Client: The target is a polyketide cyclase/dehydrase from Aspergillaceae: MTTLADPTNATCATPNIPIEKATLHIGSSTFITASSQEVWATLTNTSTWPSWNTFVPRVTIRSQPTPDPSPTTSAPDPSPASTSTPTTQTNQKTTLSPILQKGTKFTLHVRMDTSSTKPQPATDVHALVSECRAPDAETGEVGRIVWCSDPEAPGTFSPSLLTAERVHEITAVEGGTEVRNWEAQVGWLVYVVRWMYKVKLQANFEMWVTDLKGFIEGARNAGST

The starting minibinder is: MKYLLNIDEEFINDHIDEAIEAIELLEKILKEVKLSKEERELFEEMVKKFKRILKKVKKKKAQ

Computed backbone of the complex, before any changes:
Amino acid sequence: MTTLADPTNATCATPNIPIEKATLHIGSSTFITASSQEVWATLTNTSTWPSWNTFVPRVTIRSQPTPDPSPTTSAPDPSPASTSTPTTQTNQKTTLSPILQKGTKFTLHVRMDTSSTKPQPATDVHALVSECRAPDAETGEVGRIVWCSDPEAPGTFSPSLLTAERVHEITAVEGGTEVRNWEAQVGWLVYVVRWMYKVKLQANFEMWVTDLKGFIEGARNAGST
Amino acid sequence: MKYLLNIDEEFINDHIDEAIEAIELLEKILKEVKLSKEERELFEEMVKKFKRILKKVKKKKAQ
């Protein structure tokens, strides 16, 4: 039996930030007594986040890509007498969904400071989902979602100052699901961010997985009682 | 990005060398990097605030 690597140490790279280049690396993991499908559905459905996510209680979906057309969008059917019915099929219109998918641009409204009793404005982090692949326990496929700094969002630092990537991996294991997540940051400004916020960010990443676990497992317990 | 301005005297006093290094880095960025208006305003305010606090901390220790 192979133990998954601990995402809280410096051995976990992100797609575009190698381990040796990361100025800041933070992560957390947990085990959730639920199927990988249940965990994935909760994590990627941002409409659930106000119910569990203390660190990021609110998200705004800014845009989503249009679905790619079929590779054979205008290919004629040389056998029109086959199984075609006269039923007219309408193309689905693209609508904004709270469910994250590759290409989604969204804004995380982050609450950085929980020590104050006063309301504080959220810190807006503008992100782009660069990878999104659901888990499949039968094939062993690990669920994976990656989001990075959105280079096109207004008010985003230039990449040389601050670039961030966040990875989640959702793995079906014996008795439930392992959730691993980590973020790497690079850029000149990240030395200041690391000095000021690394301890707080580590705590908030632990809160993230603890909140997710509690929500999913709490919903199961409420249904049984 | 105003969360980068959320720092106080006690934090600076506990991290004097890091605060000096942060000021030097921010001043280098202001000098050498093409910045948006918002980025420039933020970094100028950070430097001003850190220097002000650092001066207060040094004055208290001299007394």

Consultant: All structures and binding effects here are computed estimates, untested by experiment.

Client: Assuming the variant with L to G at position 4 were built, would it beat the starting design?

Consultant: Probably not; it is predicted to fall far short. The binder's L4 lies in a loop against target F157, L189 and Y197. With glycine, the complex has no reliable modelled arrangement. Losing a greasy side chain and loosening the backbone could both contribute.

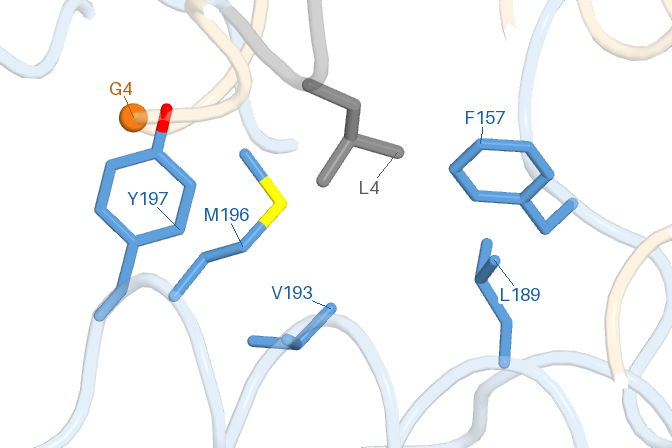
L to G at position 4, overlaid on the earlier pose near F157, L189 and Y197, with the old side chain gray, the new residue orange and target residues blue. Throughout, dashed lines are the polar contacts of just the one model drawn; the text goes by what most predictions agree on, which may be fewer bonds.

Client: Would E to P at position 18 with A to I at position 22 count as affinity maturation?

Consultant: Yes, predicted affinity improves, making this the incumbent. Both sit in the binder's second helix, and position 18 touches target W195 either way. A22 reaches only W195, whereas I22 also meets Y191 and V192. Fuller hydrophobic coverage of that target helix plausibly helps, though this variant cannot separate the swaps.

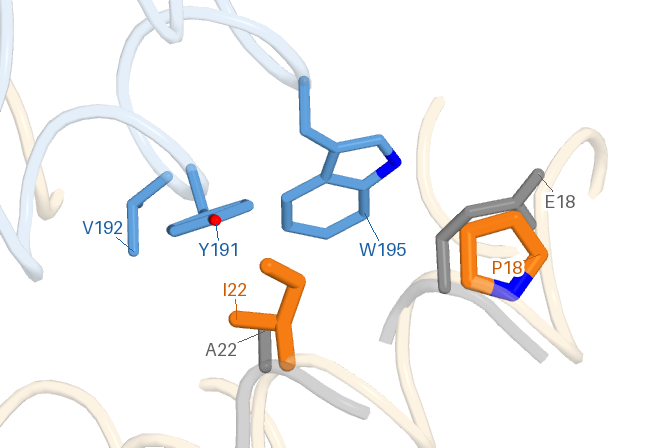
E to P at position 18 and A to I at position 22, beside target Y191, V192 and W195.

Client: Can I order P to E at position 18 with F to Y at position 50 without worrying about losing binding?

Consultant: Yes, binding is expected to improve greatly, and this becomes the incumbent. The restored E18 still lies against target W195. In the binder's third helix, Y50 keeps phenylalanine's W195 contact and adds V192. Broader packing and a more helix-friendly residue at 18 may both matter.

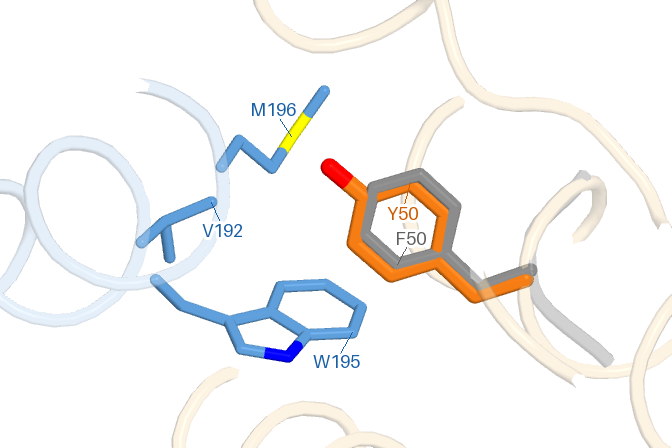
F to Y at position 50, with target V192, W195 and M196.

Client: Tell me whether E to P at position 18, alone, affects binding.

Consultant: It seems to: predicted binding weakens, so E18 stays. Both residues touch target W195, so that contact doesn't explain it. Proline lacks a backbone NH and may distort the helix. This suggests that I22 drove the earlier gain it shared with proline.

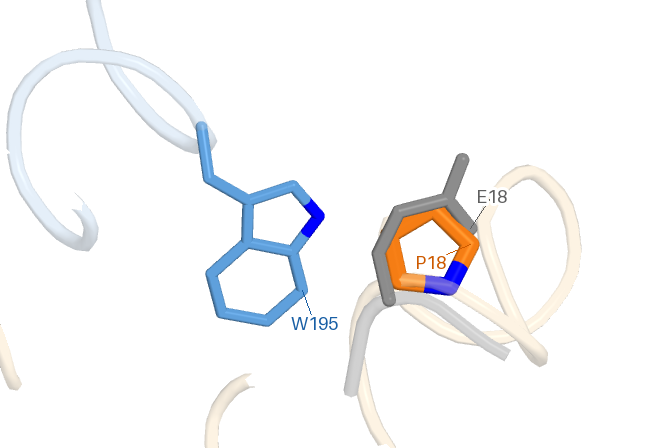
E to P at position 18, next to target W195.

Client: What would you expect from Y to G at position 3 with I to A at position 22?

Consultant: Expect much weaker binding, probably. The binder's loop residue Y3 rests on target M112, T123 and Y197; glycine retains only the backbone hydrogen bond to Y197. A22 gives up Y191 and V192, keeping W195. Two patches lose packing together, so neither can take all the blame.

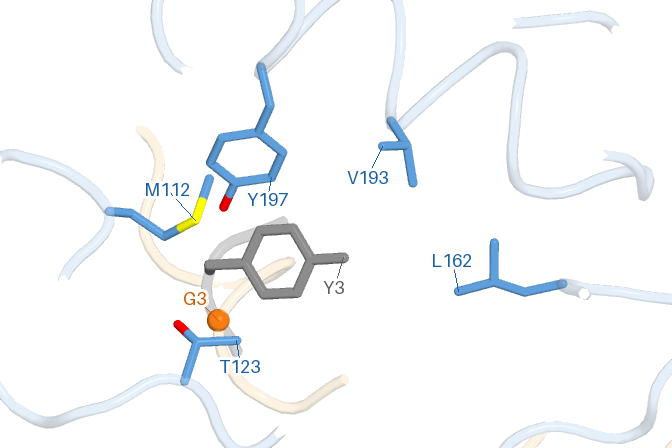
Y to G at position 3, near target M112, T123 and Y197.

Client: A to G at position 19 with L to P at position 35: keep or toss?

Consultant: Toss; modelled binding worsens sharply. The binder's A19 sits against target W195, which glycine only grazes. Its loop residue L35 meets target L161, while proline makes no lasting contact. Besides shedding hydrophobic surface, glycine may loosen the second helix and proline may reshape the loop.

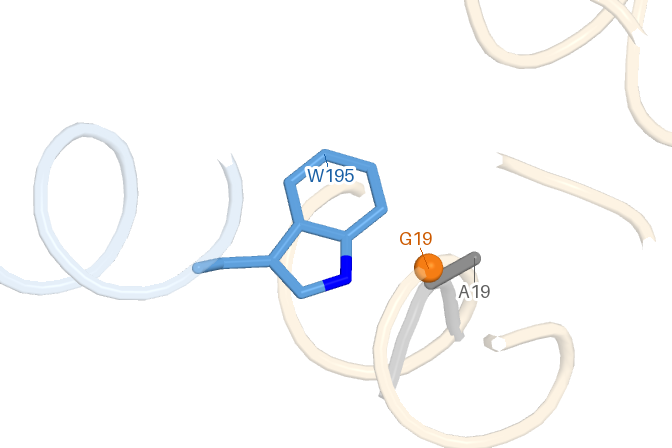
A to G at position 19, beside target W195.

Client: Would a variant with I to W at position 7 and L to Y at position 26 beat the incumbent?

Consultant: Probably not; it is predicted to trail badly. The binder's loop residue I7 touches target W195 and M196, but tryptophan keeps only M196. In the second helix, L26 brushes V192, and tyrosine merely brushes that and L189. Binder A19 also loses W195, while I22 and L25 lose Y191, suggesting that the added bulk shifts the helix.

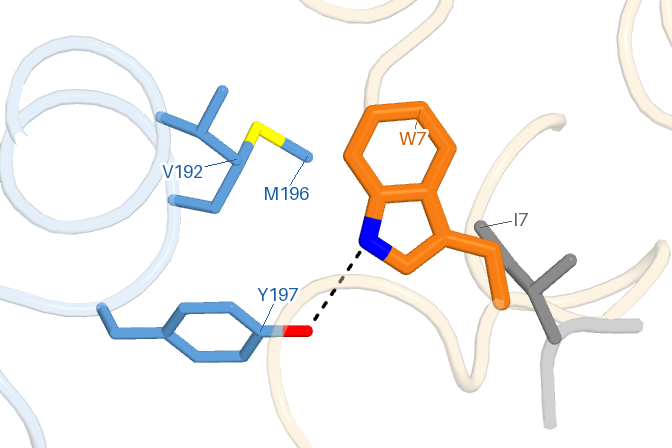
I to W at position 7, with the old binder overlaid on the new pose near target V192, M196 and Y197.

Client: Would Y to F at position 3 with L to M at position 4 mature affinity?

Consultant: No, predicted affinity erodes severely. F3 keeps target T123 and Y197, including the backbone bond, but trades M112 for F157. M4 keeps L189 and trades V193 for V192. These modest exchanges don't readily explain so large a drop, though the loop may need a precise fit.

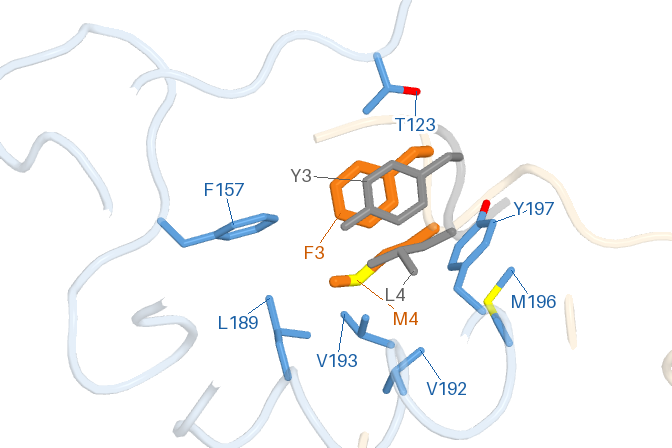
Y to F at position 3 and L to M at position 4, among target T123, F157, L189, V192, V193 and Y197.

Client: Can I safely order M to F at position 1 with I to F at position 29?

Consultant: No, binding is expected to drop. At the binder's tip, F1 adds target L162 and L189 to methionine's F157 contact. In the second helix, F29 adds L161 to W188. The extra contacts don't account for the loss; perhaps the rigid rings fit awkwardly.

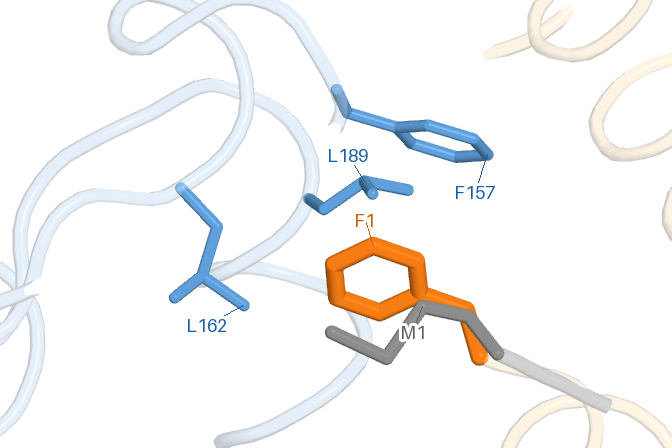
M to F at position 1, near target F157, L162 and L189.

Client: Tell me whether I to T at position 7 with E to K at position 39 affects binding.

Consultant: It seems to: predicted binding weakens drastically, and no dependable pose emerges. Threonine puts a polar group where I7 meets target W195 and M196. In the binder's third helix, E39 lies against target F157 and L161 and hydrogen-bonds to the S158 backbone. Lysine reverses the charge and cannot accept such a bond. Either swap could be responsible.

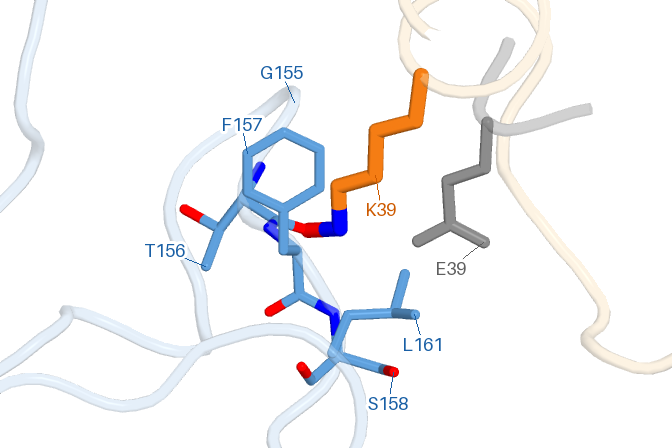
E to K at position 39, by target F157, S158 and L161.

Client: What would you expect from Y to W at position 3?

Consultant: Expect roughly unchanged binding, so the incumbent keeps Y3. Tryptophan preserves the packing on target T123 and Y197 and the backbone bond, exchanging M112 for V193. Another large aromatic apparently serves, and the M112 contact looks dispensable.

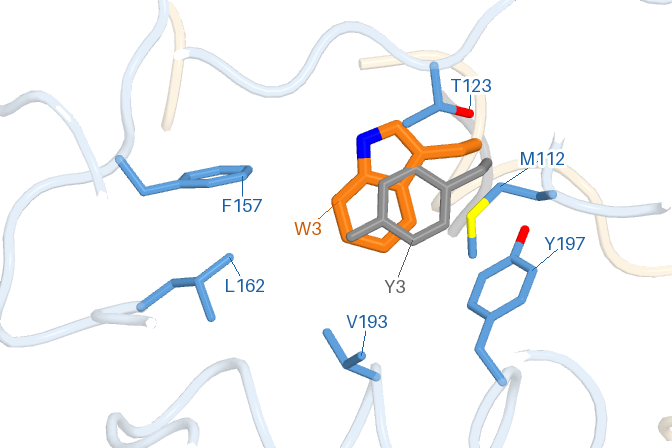
Y to W at position 3, among target M112, T123, V193 and Y197.

Client: L to I at position 25: keep or toss?

Consultant: Toss; computed binding is far worse. From the binder's second helix, L25 spans target W188 and Y191, while isoleucine reaches only Y191. Binder L4 also loses V193. The two side chains are the same size, so shape, and with it the W188 contact, probably matters.

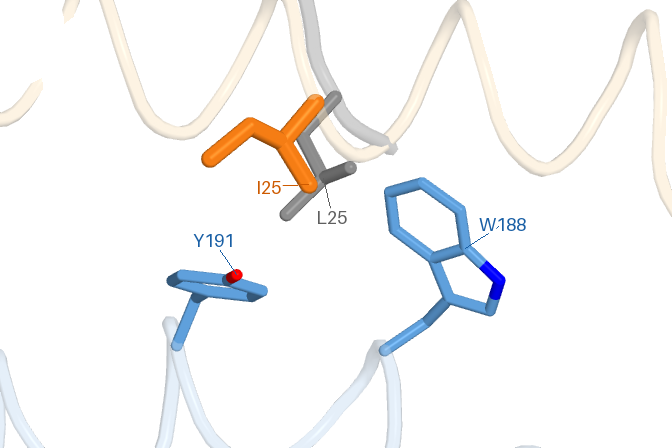
L to I at position 25, beside target W188 and Y191.

Client: Assuming Y to R at position 3 with L to F at position 25 were built, would it beat the incumbent?

Consultant: Probably not; the prediction is far poorer. R3 touches target P121 instead of tyrosine's partners, losing the backbone bond to Y197. F25 keeps Y191 but misses W188. A charged side chain may suit the first site poorly, though the swaps' shares are unknown.

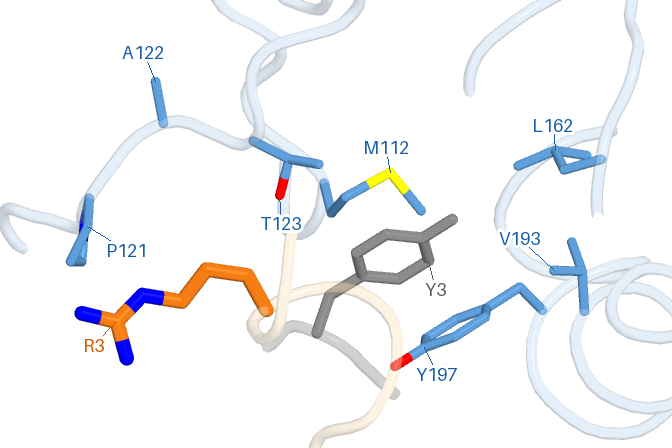
Y to R at position 3, near target M112, P121, T123 and Y197.

Client: Would F to I at position 43 be an affinity-maturing change?

Consultant: Yes, predicted affinity rises, giving a new incumbent. In the binder's third helix, F43 touches target L161 and L189; isoleucine keeps only L189, which binder L4 now loses. Contacts alone don't explain the gain. A smaller hydrophobic residue may let the helix settle more comfortably.

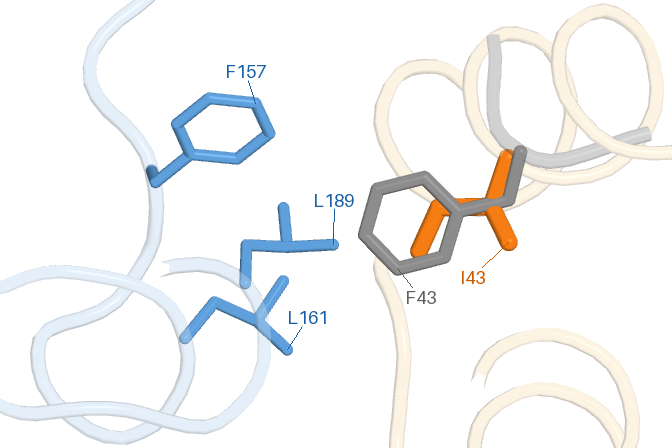
F to I at position 43, with target F157, L161 and L189.

Client: Can I order L to V at position 25 with I to A at position 29 without losing binding?

Consultant: Yes, modelled binding holds about steady, though the incumbent stays. V25 retains target W188 and Y191, A29 retains W188, and binder K28 now reaches W188 too. Valine branches like isoleucine, so branching alone seems not to explain the earlier loss at 25; keeping W188 covered fits better.

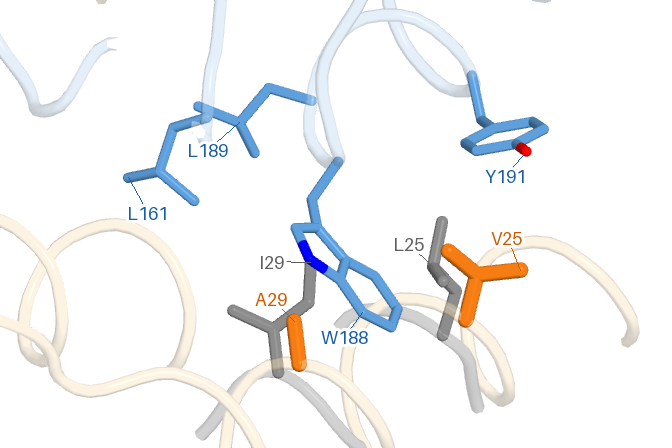
L to V at position 25 and I to A at position 29, near target W188 and Y191.

Client: Which design comes out best, and what does this target want?

Consultant: The best carries A to I at position 22, F to Y at position 50 and F to I at position 43, and is predicted to bind far better than the start: MKYLLNIDEEFINDHIDEAIEIIELLEKILKEVKLSKEERELIEEMVKKYKRILKKVKKKKAQ

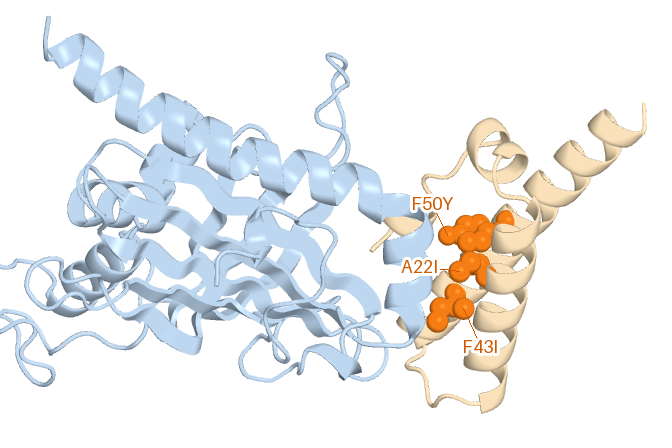
The final complex, target pale blue and binder pale orange, with side chains changed from the start as orange spheres.

Consultant: The predictions favor close hydrophobic coverage of the target's helical stretch from W188 to Y197. Binder I7, F11, A19, I22 and Y50 gather around W195, with I22 and Y50 also reaching V192. Position 25 appears to need an aliphatic side chain touching both W188 and Y191. The binder's opening loop does best with tyrosine or tryptophan at 3, backbone-bonded to Y197, and leucine at 4.

Along the target's F157 to L161 loop, the favored design keeps L35 and the hydrogen-bonding E39, although neither was varied alone. Nearby, isoleucine suits position 43 better than phenylalanine.

Avoid glycine at 4, proline at 18 and isoleucine at 25. Paired swaps also counsel caution with glycine at 3 or 19, lysine at 39, and added aromatic bulk at 1, 7, 25, 26 or 29. In these models, fit appears to matter more than simply touching more of the target.